Designing a minibinder for an HTH cro/C1-type domain-containing protein

Target sequence: MDFDLGARLRALRLRHGLSQRELAKRAGVTNGTISMIEQNRTSPAVGSLKKVLDGFPIALSDFFASDFSSHQKIFFSKDELTELSEGKISYRQIGRDLTGKALQMLHEVYAPGADTGRSMLSHQGEEAGVVVKGKLEVTVGADRKVLSSGDAYYFESQRPHRFRCIGDEDAVIVSACTPPSF

Starting binder sequence: SRRERELRRFVEILSEVLKDFGLSPEEIREIVRAVEEYFRRYEEAVKEGRVRRVSPRFLFRKLARFALDLIARNFEEMDVEELAELYEAIRRRQ

Predicted structure:
Amino acid sequence: MDFDLGARLRALRLRHGLSQRELAKRAGVTNGTISMIEQNRTSPAVGSLKKVLDGFPIALSDFFASDFSSHQKIFFSKDELTELSEGKISYRQIGRDLTGKALQMLHEVYAPGADTGRSMLSHQGEEAGVVVKGKLEVTVGADRKVLSSGDAYYFESQRPHRFRCIGDEDAVIVSACTPPSF
Amino acid sequence: SRRERELRRFVEILSEVLKDFGLSPEEIREIVRAVEEYFRRYEEAVKEGRVRRVSPRFLFRKLARFALDLIARNFEEMDVEELAELYEAIRRRQ
Repeated sequence: MDFDLGARLRALRLRHGLSQRELAKRAGVTNGTISMIEQNRTSPAVGSLKKVLDGFPIALSDFFASDFSSHQKIFFSKDELTELSEGKISYRQIGRDLTGKALQMLHEVYAPGADTGRSMLSHQGEEAGVVVKGKLEVTVGADRKVLSSGDAYYFESQRPHRFRCIGDEDAVIVSACTPPSF
Repeated sequence: SRRERELRRFVEILSEVLKDFGLSPEEIREIVRAVEEYFRRYEEAVKEGRVRRVSPRFLFRKLARFALDLIARNFEEMDVEELAELYEAIRRRQ
């Protein structure tokens, strides 16, 4: 997998609706600098690239790791979901890299005995989920309920929360959160 | 523990790659120390419920991204293509 600096910078710039001149102005570099990088005519030092990227709300690692190509993958087979965990809870994410995305969707499987734990979860954002199969005990603050197929939850993620599989079959959930929480 | 073994494996890979790219032993030690501190903070966040524990594969990715940002911050004169190759070398050894 080859890294194409010029194409990657152009894609990022166009995604933000910027001309080369506008990016140069925002980044405090010359227009010629942006043009040369995008044409792959120069391989800048890291400090120069950082200066250019300071015009965008991303870390440098995001620039290298993210796929900014014009082709946006829309459809994912079951084998293309990204497993984020191991053990009794499986979290399969839609997409390999959610950098800069607002939405994270997960296919979650809680095996019997699965429990997110007594140290309750608390983080920024909002989340919701629908139980597809099985039974999931959802605790949010002082509120607790066992949800079954078709039932759903919705809450602000800063509230302490805990999920636990009930019974002796898997609990399967489709969930979403914003921003991505992993 | 298993998590300590996962960190040690990542650190070994990182050190080998950094050595191949010509960093000095002292530079490598400083980067490794920062990665180890990042890992400790991650473990504390998991214990406190602020993040969920991820698989070893995904943890490797988190550590690699942190290391890349750290290297970029400390070696601004490095060629971007060289940094990209360094990152890819780390990822390949996953």

All structures and binding effects described here are computed predictions, and none has been measured.

What does E77→G + D79→P do to the starting binder? In this binder loop, E77 grazes target A45 and D79 hydrogen-bonds to target S43. The variant is predicted to improve binding and becomes the best design so far. G77 still grazes A45, while P79 gives up the hydrogen bond and lies lightly against target P44, A45 and V46. Proline may stiffen the loop, or shedding negative charge may help, but the mutations are not tested separately.

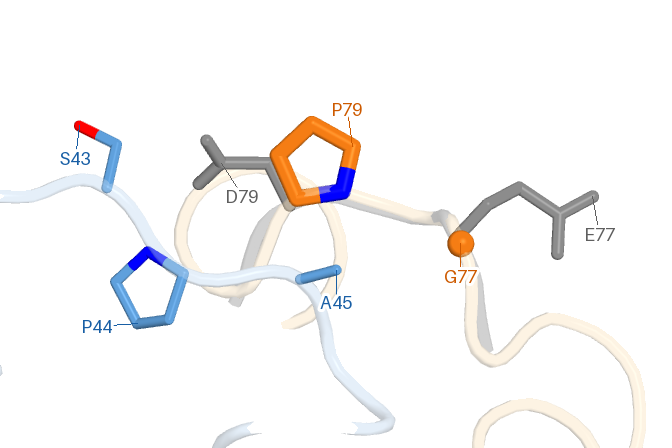
D79→P and E77→G beside target S43, P44 and A45, with old side chains in gray, new ones in orange and target residues in blue. In every panel, a dashed line is a polar contact in that particular model; only those that persist from model to model count as bonds in the text.

How does R50→N + F58→I fare? Binder R50, in another loop, brushes target S122 and H123, and F58, in the third helix, rests on target L84. Predicted binding is essentially unchanged, so neither mutation is kept. Both replacements make the same contacts, suggesting that L84 does not need an aromatic partner.

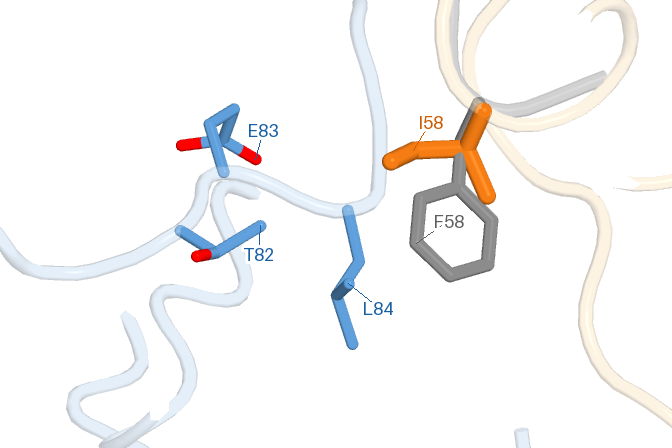
F58→I beside target T82, E83 and L84.

What about R65→K + L68→I + V80→A? In the binder's third helix, R65 contacts target S61 and A65, forms salt bridges with D62 and D97, and hydrogen-bonds to T99, while L68 lies against target S61 and F64. Binder V80, in the fourth helix, nestles among target F3, L5, P44, V46, L49 and F64. This combination is predicted to improve binding, and all three mutations are carried forward. K65 retains S61 and the D62 salt bridge, I68 keeps leucine's partners, and A80 touches P44 and L49 while preserving a backbone hydrogen bond to P44. The thinner contacts do not explain the gain, though a smaller residue 80 might seat more comfortably.

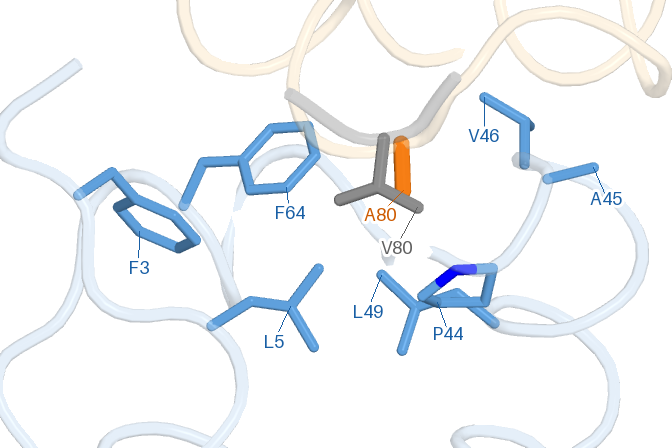
V80→A among target F3, L5, P44, A45, V46, L49 and F64.

What happens with F75→P + E81→Y? Binder F75 only skims target V46, and E81 skims target L5 and S43. The pair is predicted to impair binding and is set aside. P75 now packs against V46, and Y81 reaches target M1, F3 and L5 and hydrogen-bonds to N40. However, binder E76 loses its backbone hydrogen bonds to target V46 and G47. The neighboring proline may distort the loop, costing more than the new packing supplies.

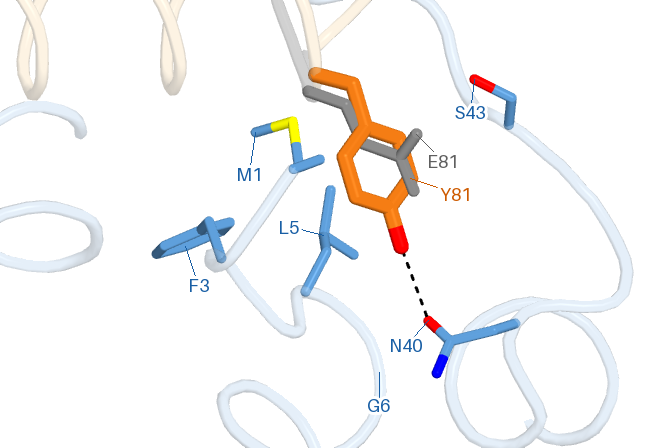
E81→Y with target M1, F3, L5, G6, N40 and S43.

How does the binder respond to E76→M + E81→M + A84→S? Besides its backbone bonds, E76 forms a salt bridge with target K50. E81 has only its light contacts, and binder A84 sits against target F3 and F64. The changes are predicted to impair binding and are dropped. M76 keeps the backbone bonds but cannot pair with K50, M81 packs on target F3 and L5, and S84 keeps alanine's neighbors. Losing the salt bridge, or placing a hydroxyl against aromatic rings, could account for the decline.

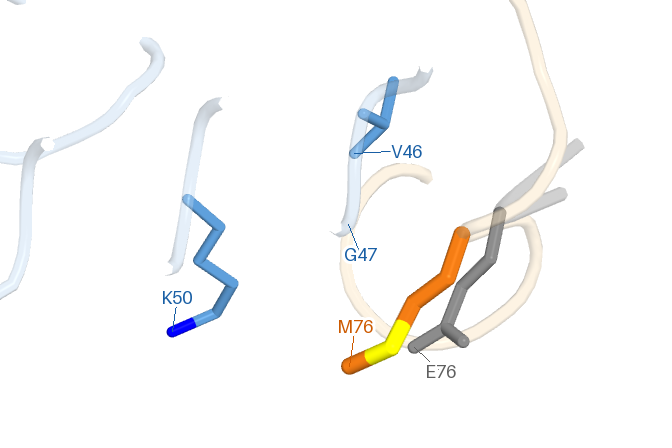
E76→M beside target V46, G47 and K50.

What follows from R2→W + D69→G + A72→S? Binder R2 grazes target E86, D69 hydrogen-bonds to both the backbone and side chain of target S61, and A72 lies just within reach of target V46, K50 and L60. This variant is predicted to impair binding severely and is discarded. W2 finds no stable partner, G69 hardly meets S61, and S72 presses on L60. The missing aspartate hydrogen bonds are a likely cause, although the other mutations may contribute.

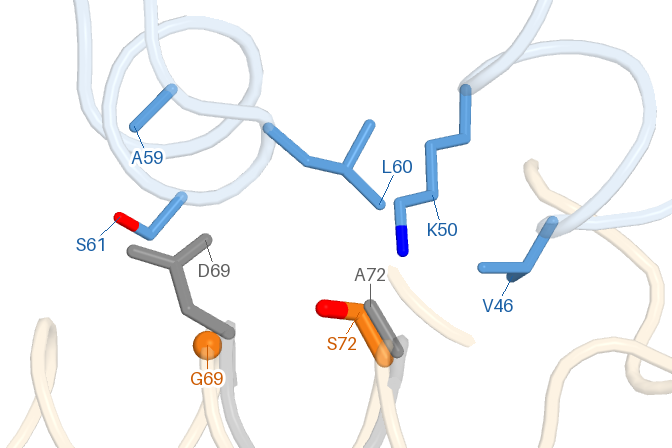
D69→G and A72→S near target V46, K50, A59, L60 and S61.

Where does R52→K + A80→H lead? The binder's loop residue R52 lies against target Y91, L121 and F182 and forms a salt bridge with E127, while A80 sits by target P44 and L49. The result is predicted to impair binding, so both original residues stay. K52 keeps the packing but trades the salt bridge for a hydrogen bond to target S181. H80 adds contacts with target F3, L5 and S43. A bulky, polar ring may suit that largely hydrophobic pocket poorly, and lysine may be an imperfect substitute for arginine's flat, charged tip.

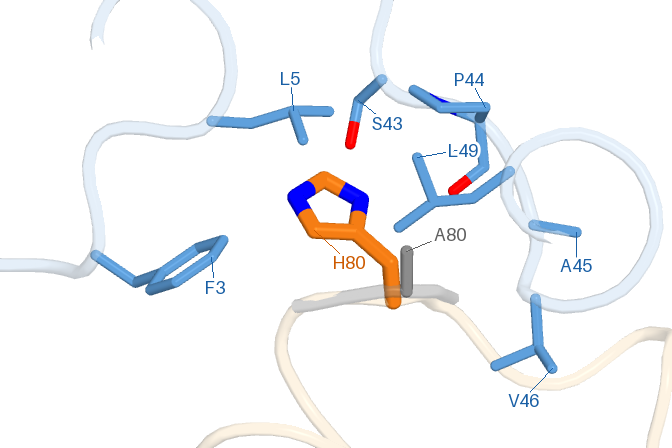
A80→H among target F3, L5, S43, P44, A45, V46 and L49.

What is the effect of E48→L + R50→N? Binder E48 brushes target M120, and R50 brushes target S122 and H123. Predicted binding stays about level, and the best design so far stands. The new side chains remain just as peripheral, which probably explains why their chemistry matters little.

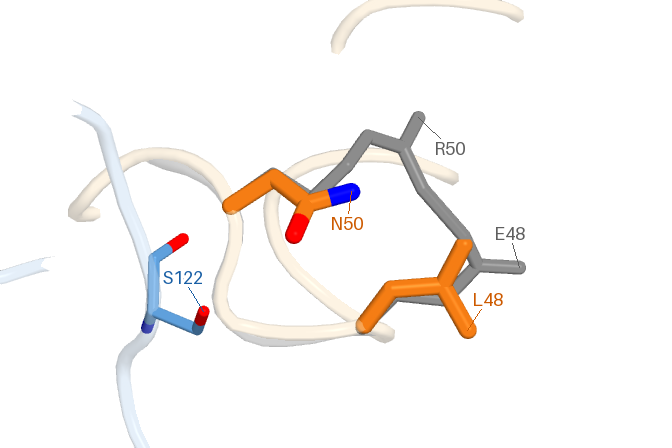
R50→N and E48→L near target S122.

How about R2→P + R52→A + L83→Y? Binder R2 is at the edge of target E86, R52 spans target Y91, L121, E127 and F182, and L83 packs against target V46 and F64. Together these mutations are predicted to impair binding sharply, and none is retained. P2 has no lasting contact, and A52 reaches only F182. Y83 adds target L60, while binder I68 loses its packing on target S61 and F64. Alanine probably leaves the arginine's site underfilled, and tyrosine may crowd the neighboring helix.

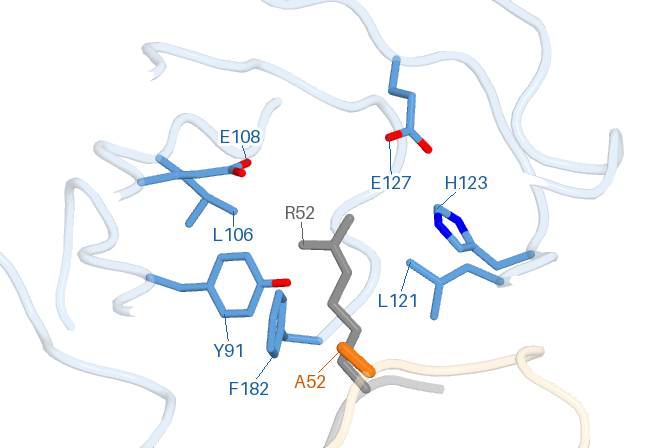
R52→A with target Y91, L106, E108, L121, H123, E127 and F182.

What comes of G49→Y + Y87→V? Binder G49 makes a backbone hydrogen bond with target S122, and Y87 covers target F64 and A65. The variant is predicted to impair binding greatly and is left behind. Y49 loses that bond and lies against target H123, S181 and F182, while V87 contacts only F64. The binder loop rearranges: R50 moves onto target Y91, R52 loses Y91 and E127, and K47 loses its backbone bond to target S119. Glycine may permit a loop shape that other residues disfavor.

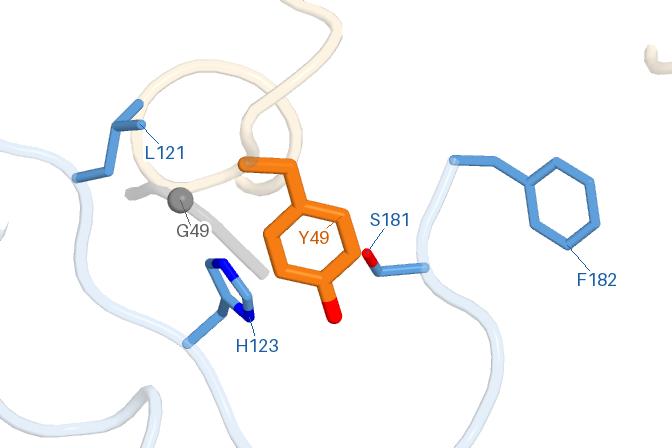
G49→Y near target L121, H123, S181 and F182, with the old binder overlaid on the new pose.

Does M78→L + E85→D change anything? Binder M78 bonds to target V46 backbone to backbone, and E85 has no consistent target contact. The predicted effect on binding is negligible, and the pair is not adopted. L78 makes the same bond and D85 stays out of contact, so the interface appears to depend little on either substitution.

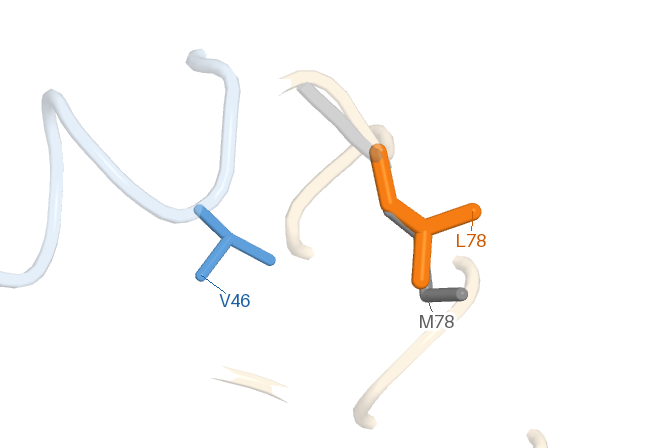
M78→L beside target V46.

What does G49→S + A72→E bring? Binder G49 supplies the backbone bond to target S122, and A72 lightly meets target V46, K50 and L60. These mutations are predicted to impair binding markedly and are not kept. S49 merely grazes target L121, and the loop rearranges much as it does with tyrosine, suggesting that even a small side chain disturbs it. E72 packs against all of alanine's neighbors but forms no salt bridge with K50, so its charge may be poorly accommodated.

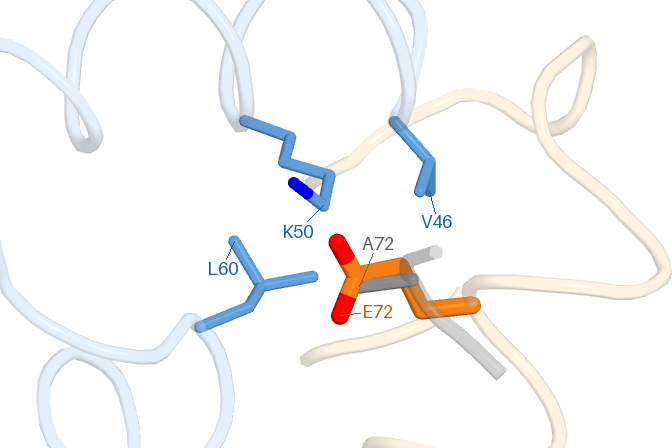
A72→E beside target V46, K50 and L60.

How does R52→D + K62→A turn out? Binder R52 has its packing on target Y91, L121 and F182 and its salt bridge to E127, whereas K62 just reaches target F182. The variant is predicted to impair binding heavily and is passed over. D52 barely reaches L121 and F182, and A62 loses contact. Aspartate is probably too short for this site, and target E127 may repel it.

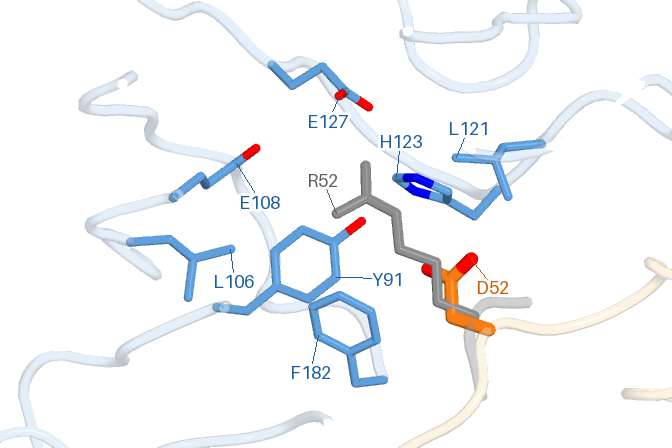
R52→D with target Y91, L106, E108, L121, H123, E127 and F182.

And K47→Q + G49→L? These binder residues make backbone hydrogen bonds to target S119 and S122, respectively. The pair is predicted to impair binding, leaving the best design so far in place. Both bonds disappear, L49 settles against target H123, S181 and F182, and binder R52 loses target Y91, E127 and F182. Tyrosine, serine and leucine at 49 all accompany a similar rearrangement, which points to the loss of glycine as the shared cause.

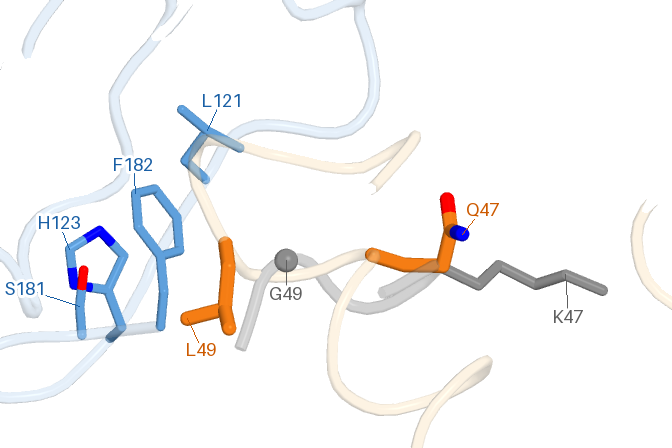
G49→L and K47→Q near target L121, H123, S181 and F182, with the old binder overlaid on the new pose.

What results from F58→L + A72→G? Binder F58 leans on target L84, and A72 skims target V46, K50 and L60. This variant is predicted to improve binding and becomes the best design so far. L58 still packs on L84, and G72 only grazes V46 and L60. Binder R52 loses its salt bridge to target E127, so that pairing seems dispensable. The contacts offer no clear reason for the gain, though glycine could relieve a tight fit at 72.

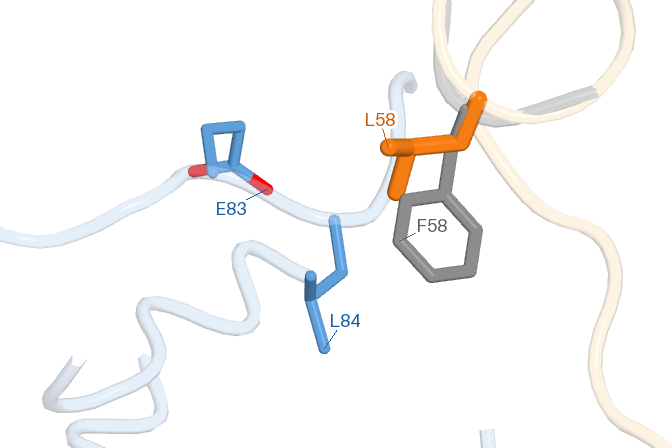
F58→L beside target E83 and L84.

What happens on making R50→H + R52→E + R61→K? Binder R50 brushes target S122 and H123, and R61 brushes target R96. R52 packs on target Y91, L121 and F182 and now hydrogen-bonds to S181. The combination is predicted to impair binding substantially and is dropped. H50 skims target S119 through S122, and K61 skims target R96 and D97. E52 keeps the packing and hydrogen-bonds to Y91, but binder K47 and G49 lose their backbone bonds to the target. Reversing the charge near target E127 may unsettle the loop, though H50 could also play a part.

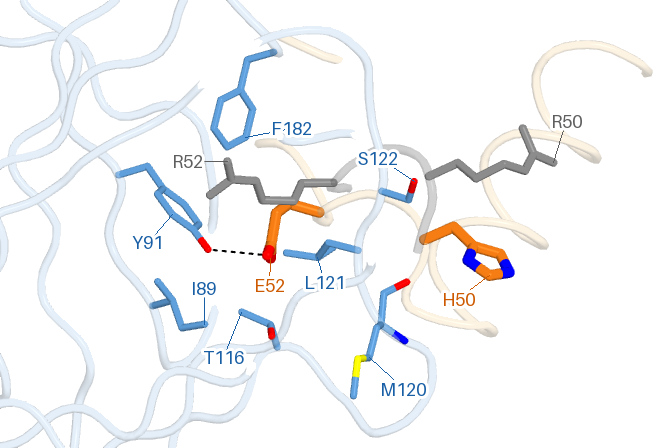
R52→E and R50→H with target I89, Y91, T116, M120, L121, S122 and F182.

The best design overall carries F58→L + R65→K + L68→I + A72→G + E77→G + D79→P + V80→A. It is predicted to improve binding greatly over the start, and its interface is modelled with confidence.

Final binder sequence: SRRERELRRFVEILSEVLKDFGLSPEEIREIVRAVEEYFRRYEEAVKEGRVRRVSPRLLFRKLAKFAIDLIGRNFEGMPAEELAELYEAIRRRQ

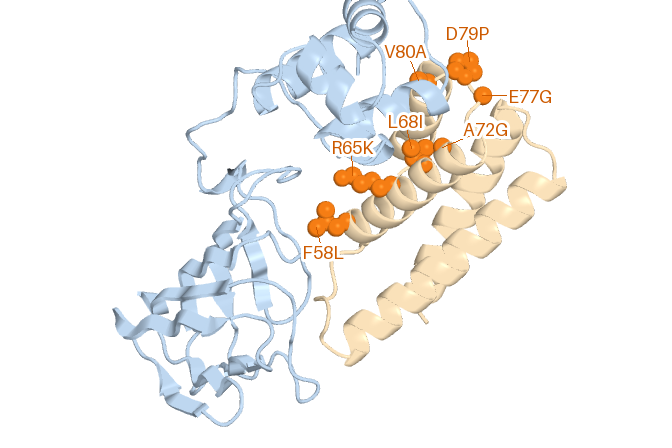
The final complex, with the target in pale blue, the binder in pale orange and side chains that differ from the start as orange spheres.

For this target, the predictions favor glycine at binder 49, preserving the backbone bond to target S122, and arginine at 52 against target Y91, L121 and F182. They favor a hydrophobic residue such as leucine at 58 on target L84, lysine at 65 paired with target D62, aspartate at 69 bonded to target S61, and glutamate at 76 paired with target K50.

Around the target's hydrophobic patch of F3, V46, L49 and F64, the favored binder has isoleucine at 68, leucine at 83, tyrosine at 87 and small residues at 72, 80 and 84. Its loop carries glycine at 77 and proline at 79, and the backbones of 76, 78 and 80 bond to target P44, V46 and G47.

Because the mutations come in groups, these individual preferences remain inferences. The predictions argue against any side chain at binder 49, short or acidic residues at 52, stripping the side chain from 69, proline at 75, and added bulk at 72, 80 or 83, even when that bulk creates new contacts.